# Fitting a nanobody to a short-chain dehydrogenase

The surface that this nanobody covers on its target, a short-chain dehydrogenase, is made mostly of loops, with a helical stretch and a little strand alongside. The nanobody meets it with both framework residues and its variable loops, the CDRs.

Target sequence: MAYIHEFGIVECIEKNKEYVSYEPEKYHCIGVDGDLFDELMSKDFGEKMNHLETFAHNTNRPYKSLAYFGITLIPPSSHKIFLNMVSEANDRYKSEELEELMKKIAEAIKEDRWLIHYGV

Starting nanobody: EVQLVESGGGLVQPGGSLTLSCAASGSTFSFYDMAWYRQAPGKKRELVAGIDTDGIPFYMDSVKGRFTISRDNAKNSVYLQMNSLRAEDTAVYYCAAVRKTSGGYFELYWGQGTLVTVSS

Predicted structure:
């Protein structure tokens, strides 16, 4: 079964808003193949992801890693770590999808914006 | 390995109610985050609601206020109470389970689905 993880940029994060709508076009999301992402998570990348600060559905609900069901918000404070993790992984995989993810993360760093993740 | 079997689907009039059940077997149910998805003809499968291992639910905005997800770990079951049903709720409903393994990657399991038809 084909499924994807989607990552986009939140232009203006809204404090106390419950993010519960599936709107990938609004956030200009890119997709990463689910099988590729599962393989990343099975390696060193997955262990590092367990320590990445994220939030589930709103900015007041701390989470662990990425939510496979639902929406994860990734704060600017996590972006450099996340970018480094993806970059290191992609030295091995040389995936165009991971290159696009790195571009999204870099854009979010430059603009000091939150990332949004839609699970499967 | 987890096996998921949905039940409770059927034909119901707009404004009516149904309860969907999902029975899990094969592994320790309490370790899994659970969710309901649905797929209408010609559309992508979409997340409806989820419930984590601590019993904390979330709902996508299309169903919030009308649907309630719950779990009973003693019965290895998750439920979706659907009220105020609308024609647009017509879909095959799927139960899903996910957990992170000791190796750091995610196990994702799907049921076979149960059909809900909302029609006058």
């Amino acid at each position: 079964m084909a499924y994807i993880h989607e990552f986009g940029i939140v232009e203006c994060i809204e404090k106390n808003k419950e993010y519960v709508s599936y709107e990938p076009e609004k956030y200009h999301c890119i997709g990463v193949d689910g099988d590729l992402f599962d393989e990343l998570m099975s390696k060193d990348f997955g262990e590092k992801m367990n320590h990445l600060e994220t939030f589930a559905h709103n900015t007041n609900r701390p989470y662990k890693s990425l939510a496979y069901f639902g929406i994860t918000l990734i704060p600017p404070s996590s972006h450099k770590i996340f970018l480094n993790m993806v970059s290191e992984a992609n030295d091995r995989y040389k995936s165009e999808e991971l290159e696009e993810l790195m571009k999204k993360i870099a854009e979010a760093i430059k603009e000091d914006r939150w990332l949004i993740h839609y699970g499967v | 390995e987890v096996q998921l079997v949905e039940s409770g689907g059927g034909l119901v009039q707009p404004g009516g109610s149904l309860t969907l059940s999902c029975a899990a077997s094969g592994s320790t149910f309490s370790f899994y985050d659970m969710a309901w998805y649905r797929q209408a003809p010609g559309k992508k499968r979409e997340l409806v609601a989820g419930i984590d291992t601590d019993g904390i639910p979330f709902y996508m905005d299309s169903v919030k206020g009308r649907f309630t997800i719950s779990r009973d770990n003693a019965k290895n079951s998750v439920y979706l109470q659907m009220n105020s049903l609308r024609a647009e709720d017509t879909a095959v409903y799927y139960c899903a389970a996910v957990r992170k393994t000791s190796g750091g990657y995610f196990e994702l399991y799907w049921g076979q689905g149960t059909l809900v038809t909302v029609s006058s």

Every structure and every effect on binding described here comes from computational prediction, and none is measured. Residues are numbered sequentially along each chain, not by an antibody scheme. Each candidate is built from, and compared with, the current lead, meaning the best design so far.

## CDR3 and the surroundings of target F69

Suppose someone swaps K to Q at position 100 and Y to L at position 105, both in CDR3. Would that be a predicted upgrade for binding? No, a downgrade. Binder K100 hydrogen-bonds to target N50 and the backbone of G46, while binder Y105 only grazes target M41 and S42. The candidate has no reliable placement, so the loss of lysine's bonds is only a possible cause, and either mutation could be responsible.

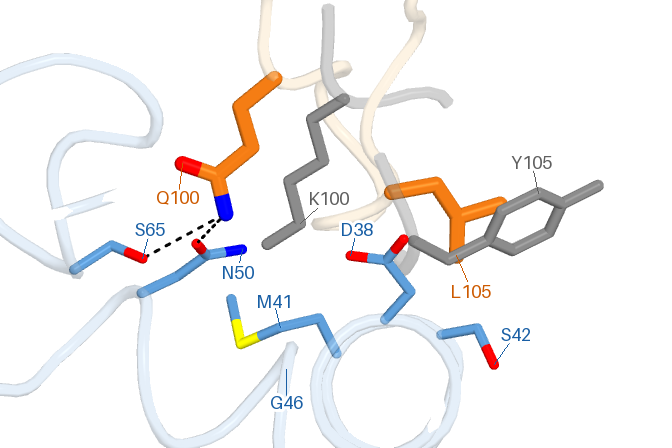
K to Q at position 100 and Y to L at position 105 near target M41, S42, G46 and N50, with old side chains gray, new ones orange and target residues blue. Throughout, dashed lines are the polar contacts of just the one model drawn; some don't hold up in repeat predictions, and the text doesn't count them.

Is D to S at position 33, with Y to I at position 105, harmful or helpful? Very harmful, the prediction suggests. Binder D33, in CDR1, rests against target F69, whereas binder Y105 hardly engages the target. That makes position 33 the likelier culprit, but the paired mutations and an uncertain structure leave it unproven.

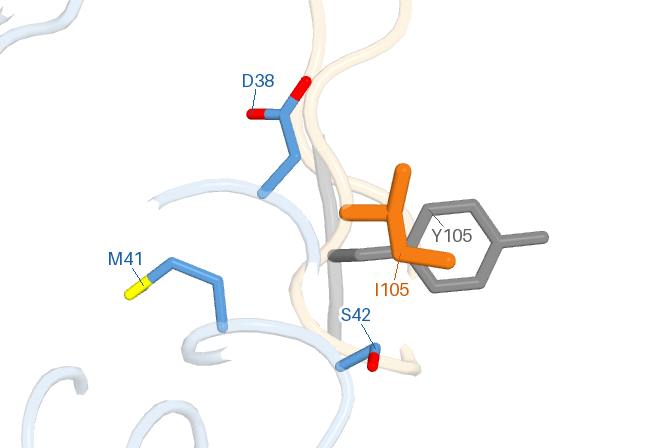
Y to I at position 105, with target D38, M41 and S42.

Does the candidate with A to M at position 35 and V to E at position 98 show enhanced predicted affinity over the current lead? No, greatly diminished. Binder A35 in CDR1 and V98 in CDR3 both lie against target F69, and V98 also meets target Y68. The new contacts are unresolved, but extra bulk or a charge beside these aromatic rings could each spoil the fit.

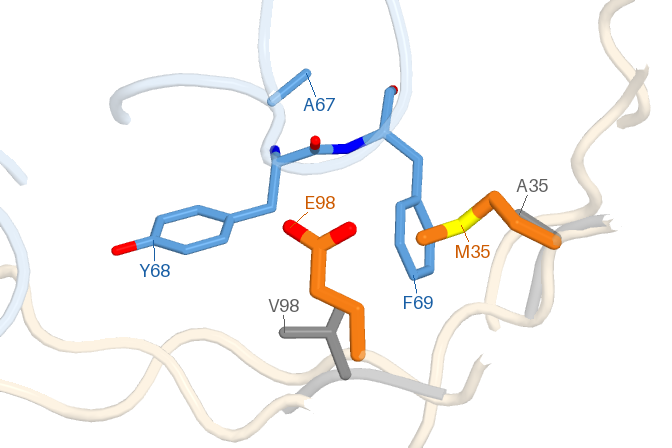
A to M at position 35 and V to E at position 98, overlaid on the earlier design's pose beside target A67, Y68 and F69.

Suppose the only mutation is A to F at position 35. Would modelled binding get an upgrade? No, a large downgrade. Alanine's methyl group already reaches target F69, and with phenylalanine the nanobody has no convincing position. Aromatic rings can stack well, but there is probably no room for another here.

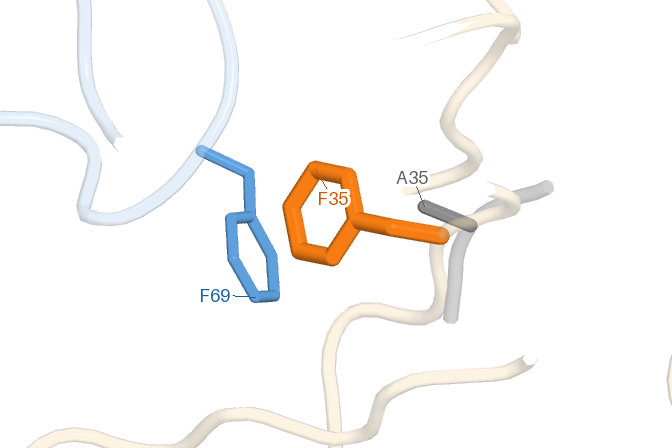
A to F at position 35, with target F69.

Is A to F at position 97 harmful or helpful for predicted binding? Strongly harmful, apparently. Binder A97, at the base of CDR3, only brushes target F69, and the candidate's arrangement is uncertain. So faint a contact does not explain the loss; the large ring may instead disturb the nanobody's own packing.

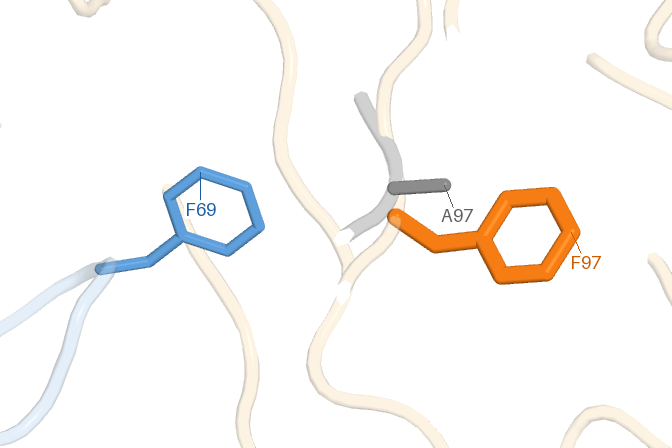
A to F at position 97, with target F69.

## The CDR3 tip and the flanking loops

Does G to A at position 104 give enhanced predicted affinity over the current lead? Yes, enhanced. Binder G104 skims target M41 and S42, whereas A104 makes a backbone-to-backbone hydrogen bond with S42 and leans on target K43. Alanine is less flexible than glycine and may hold CDR3 in a shape suited to this helical patch. Although binder K100 stops resting against target N50, the candidate becomes the current lead.

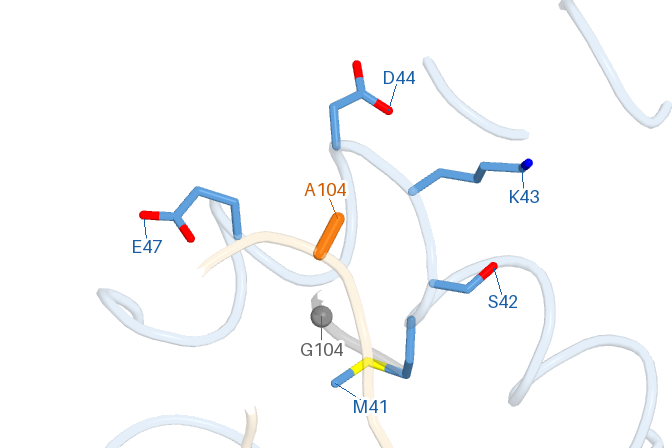
G to A at position 104, with target M41, S42 and K43.

Suppose someone swaps F to L at position 58 and F to Y at position 106. Would that be an upgrade in the prediction? No, a steep downgrade. Binder F58, in CDR2, lies against target H57, F69 and G70, and binder F106 against target D38, M41 and Y68. Leucine gives up a flat ring, and tyrosine adds a hydroxyl that needs room and a partner. With no trustworthy structure, either could be the problem.

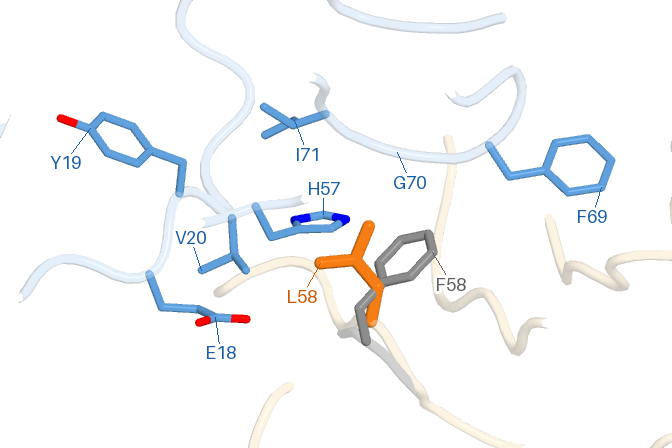
F to L at position 58, overlaid on the earlier design's pose beside target H57, F69 and G70.

Is D to L at position 33, with G to Y at position 103, harmful or helpful? Very harmful, by the computed result. Binder D33 contacts target F69, and the backbone of binder G103 hydrogen-bonds to target E47. The candidate cannot be placed reliably. Removing a charge from CDR1 or crowding the CDR3 tip might each account for that.

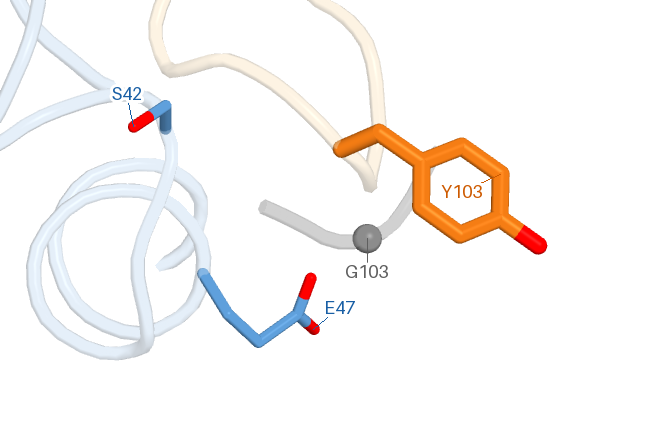
G to Y at position 103, overlaid on the earlier design's pose beside target S42 and E47.

Does G to S at position 103 enhance modelled affinity over the current lead? No, it diminishes it. The backbone hydrogen bond to target E47 fades to a glancing touch. In the framework, binder K44 loses its hydrogen bond to target Y22, and binder D61 its backbone bond to target V20. Glycine may permit a turn that helps seat the whole nanobody.

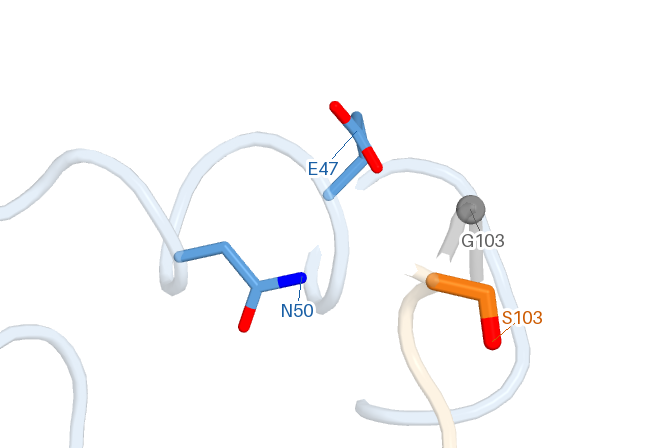
G to S at position 103, with target E47 and N50.

Suppose someone swaps F to I at position 106. Would that be a predicted upgrade for binding? Yes, an upgrade. Binder F106 touches target D38, M41 and Y68, while I106 keeps only Y68 in this candidate. The contacts alone do not explain the gain, though a smaller hydrophobic side chain may settle in more easily. I106 joins A104 in the current lead.

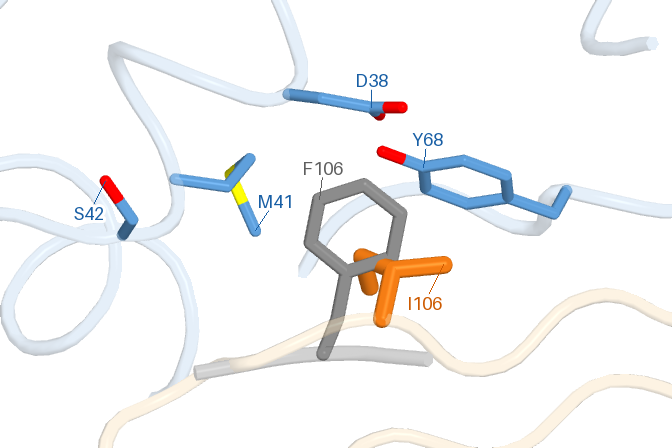
F to I at position 106, with target D38, M41 and Y68.

## The aromatic pair, target Y68 and F69

Is A to D at position 35 harmful or helpful for modelled binding? Severely harmful, apparently. Binder A35 offers target F69 a small nonpolar surface, and the aspartate candidate has no dependable placement. Burying a carboxylate against that ring would probably strip it of water without supplying a polar partner.

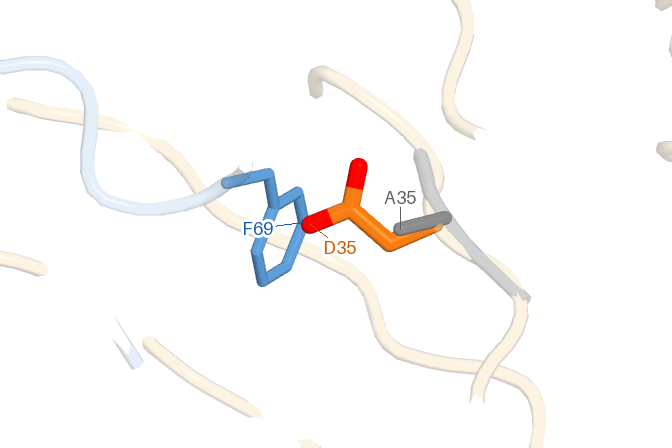
A to D at position 35, overlaid on the earlier design's pose beside target F69.

Does D to S at position 33, on its own, show enhanced predicted affinity over the current lead? No, sharply diminished. Binder D33 sits against target F69, and with serine the complex becomes uncertain. This mutation is therefore damaging by itself, so its earlier pairing says little about isoleucine at position 105.

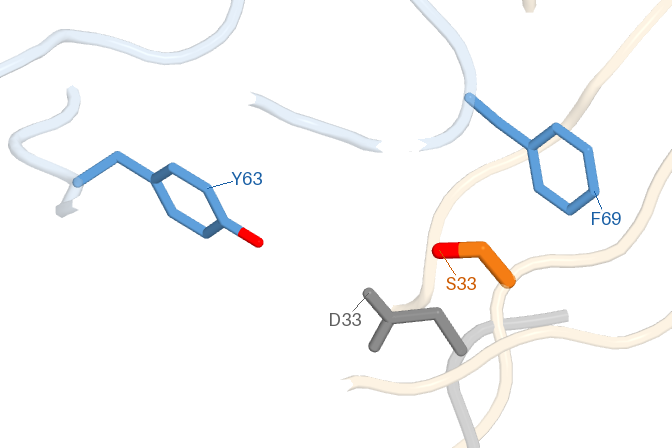
D to S at position 33, with target Y63 and F69.

Suppose someone swaps K to Y at position 100. Would computed binding get an upgrade? Yes, an upgrade. In the current lead, binder K100 hydrogen-bonds to target S65. Y100 instead lies against target Y68 and hydrogen-bonds to its backbone. Tyrosine plausibly suits the spot because it offers both a broad ring and a polar group, and it is carried forward.

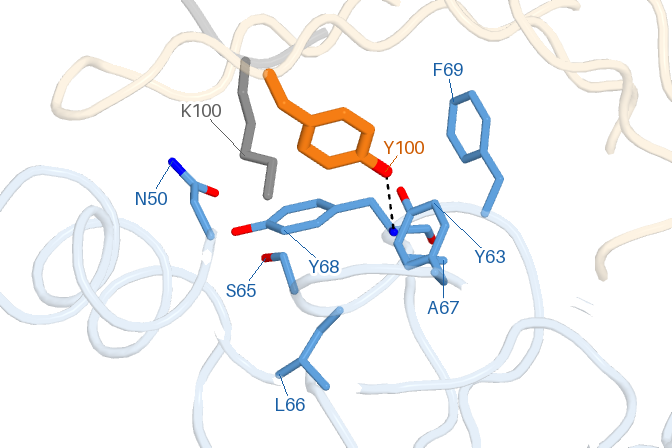
K to Y at position 100, with target S65 and Y68.

Is F to Y at position 58, with G to Y at position 103, harmful or helpful? Very harmful, according to the prediction. Binder F58 nestles against target H57, F69 and G70, while binder G103 now only skirts target S42 and E47. No clear structure emerges. Since even serine is unfavorable at position 103, the loss cannot be pinned on the new hydroxyl at position 58.

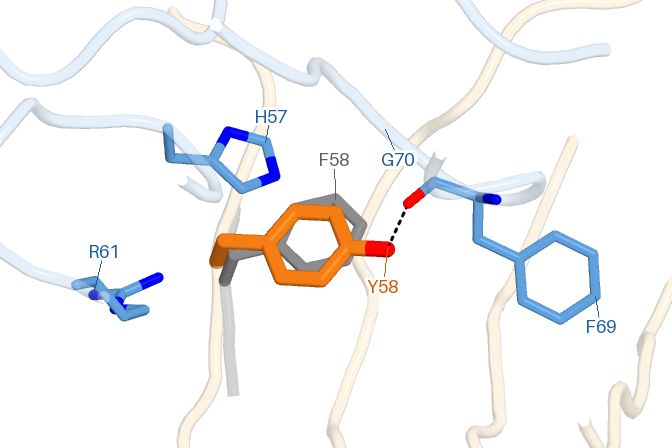
F to Y at position 58, with target H57, R61, F69 and G70.

Does D to P at position 33 enhance expected affinity over the current lead? No, it greatly diminishes it. Aspartate's contact with target F69 gives way to an unresolved interface. Proline removes both the charge and the backbone amide hydrogen, and its rigidity may distort CDR1.

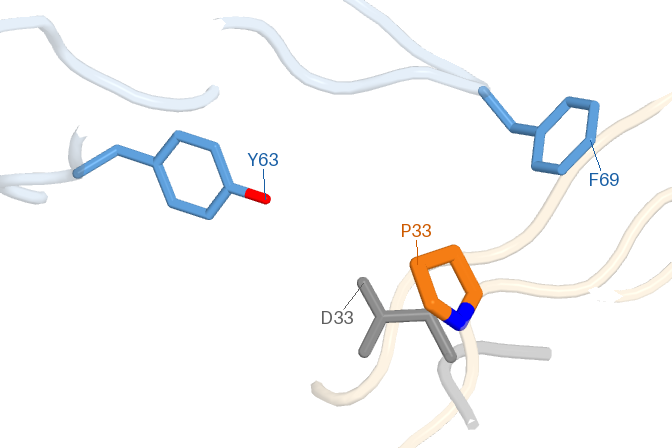
D to P at position 33, with target Y63 and F69.

## The edge beside target M41 and S42

Suppose someone swaps Y to G at position 105 and E to K at position 107. Would that be a predicted upgrade for binding? Yes, an upgrade. Binder Y105 grazes target S42, and G105 similarly grazes target M41 and S42. Neither residue at position 107 holds a lasting target contact, so the contacts leave the gain unexplained. Loop freedom or altered charge could contribute, and both mutations enter the current lead without separate credit.

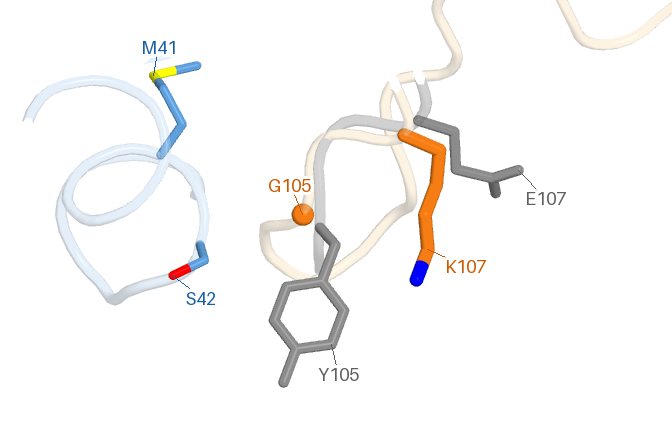
Y to G at position 105 and E to K at position 107, with target M41 and S42.

## CDR1 and CDR2 against target F69

Is A to I at position 35 harmful or helpful for predicted binding? Strongly harmful, apparently. Isoleucine keeps the nonpolar character of alanine's contact with target F69, yet the nanobody no longer has a credible placement. Together with the phenylalanine and aspartate results, this suggests a tight limit on size.

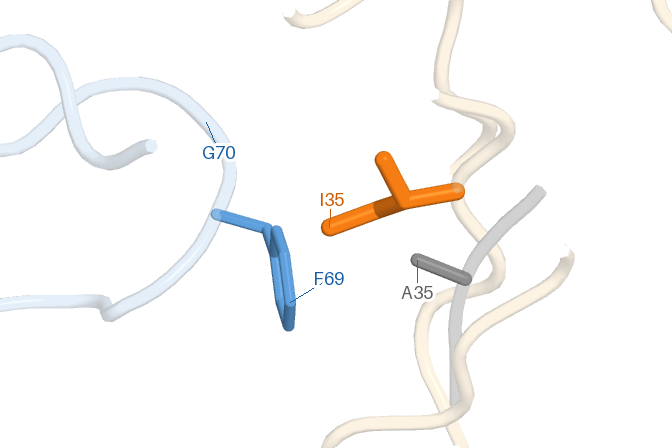
A to I at position 35, with target F69 and G70.

Does D to G at position 33 give enhanced computed affinity over the current lead? No, greatly diminished. Glycine removes the side chain that meets target F69, and the resulting arrangement is unclear. That contact hardly explains why serine, proline and glycine all fare so badly; aspartate may also help organize the nanobody's loops.

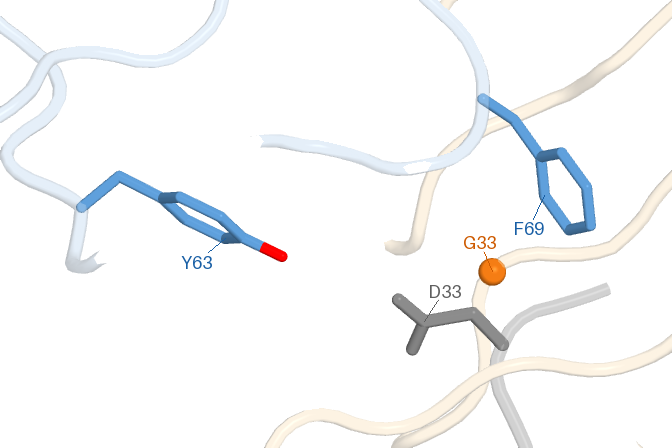
D to G at position 33, with target Y63 and F69.

Suppose someone swaps F to H at position 58. Would modelled binding get an upgrade? No, a large downgrade. Binder H58 still touches target H57, but trades phenylalanine's packing against target F69 and G70 for a hydrogen bond to the F69 backbone. Binder S102 also gains a hydrogen bond to target E47. The new polar bonds apparently cannot replace the lost nonpolar fit.

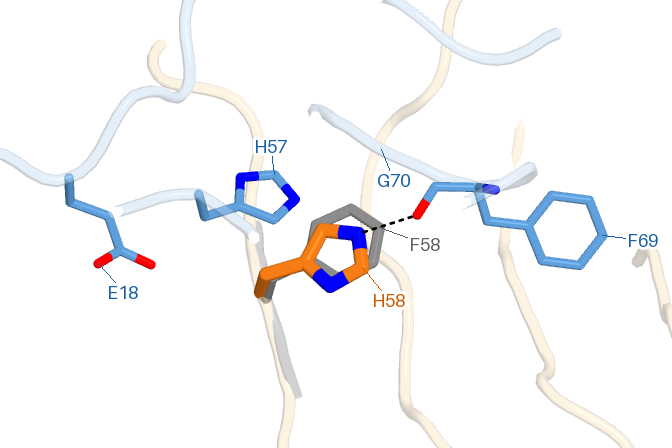
F to H at position 58, with target H57, F69 and G70.

## The whole interface

The best design combines K to Y at position 100, G to A at position 104, Y to G at position 105, F to I at position 106 and E to K at position 107, all in CDR3. Its predicted binding is far better than the starting nanobody's, and its interface is modelled with confidence.

Final nanobody: EVQLVESGGGLVQPGGSLTLSCAASGSTFSFYDMAWYRQAPGKKRELVAGIDTDGIPFYMDSVKGRFTISRDNAKNSVYLQMNSLRAEDTAVYYCAAVRYTSGAGIKLYWGQGTLVTVSS

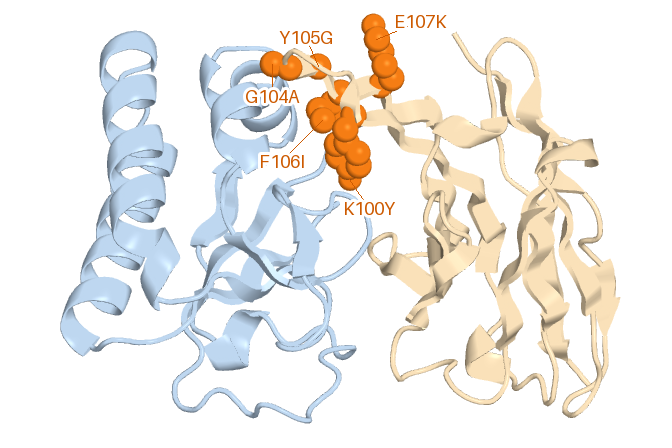
The final complex, with the target pale blue, the binder pale orange and the side chains that differ from the start as orange spheres.

The predictions favor a binder that closely surrounds target F69, here with binder D33, A35, Y37, F58, A96, V98 and L108. Among the residues tried, they prefer aspartate at position 33, tiny alanine at 35 and phenylalanine's nonpolar ring at 58. Farther out, binder R45 and W110 meet target M1, binder M60 and D61 hold target V20 and S21, and binder D52 forms a salt bridge with target R61, though no mutation tests these positions.

In CDR3, the predictions favor tyrosine at position 100 and isoleucine at 106 against target Y68, glycine at 103, and alanine at 104. Glycine at 105 and lysine at 107 are supported only as a pair. The changes to avoid, as far as the predictions go, are bulk or charge at binder position 35, a large ring at 97, the loss of D33 or G103, and trading the close fit of F58 for hydrogen bonds.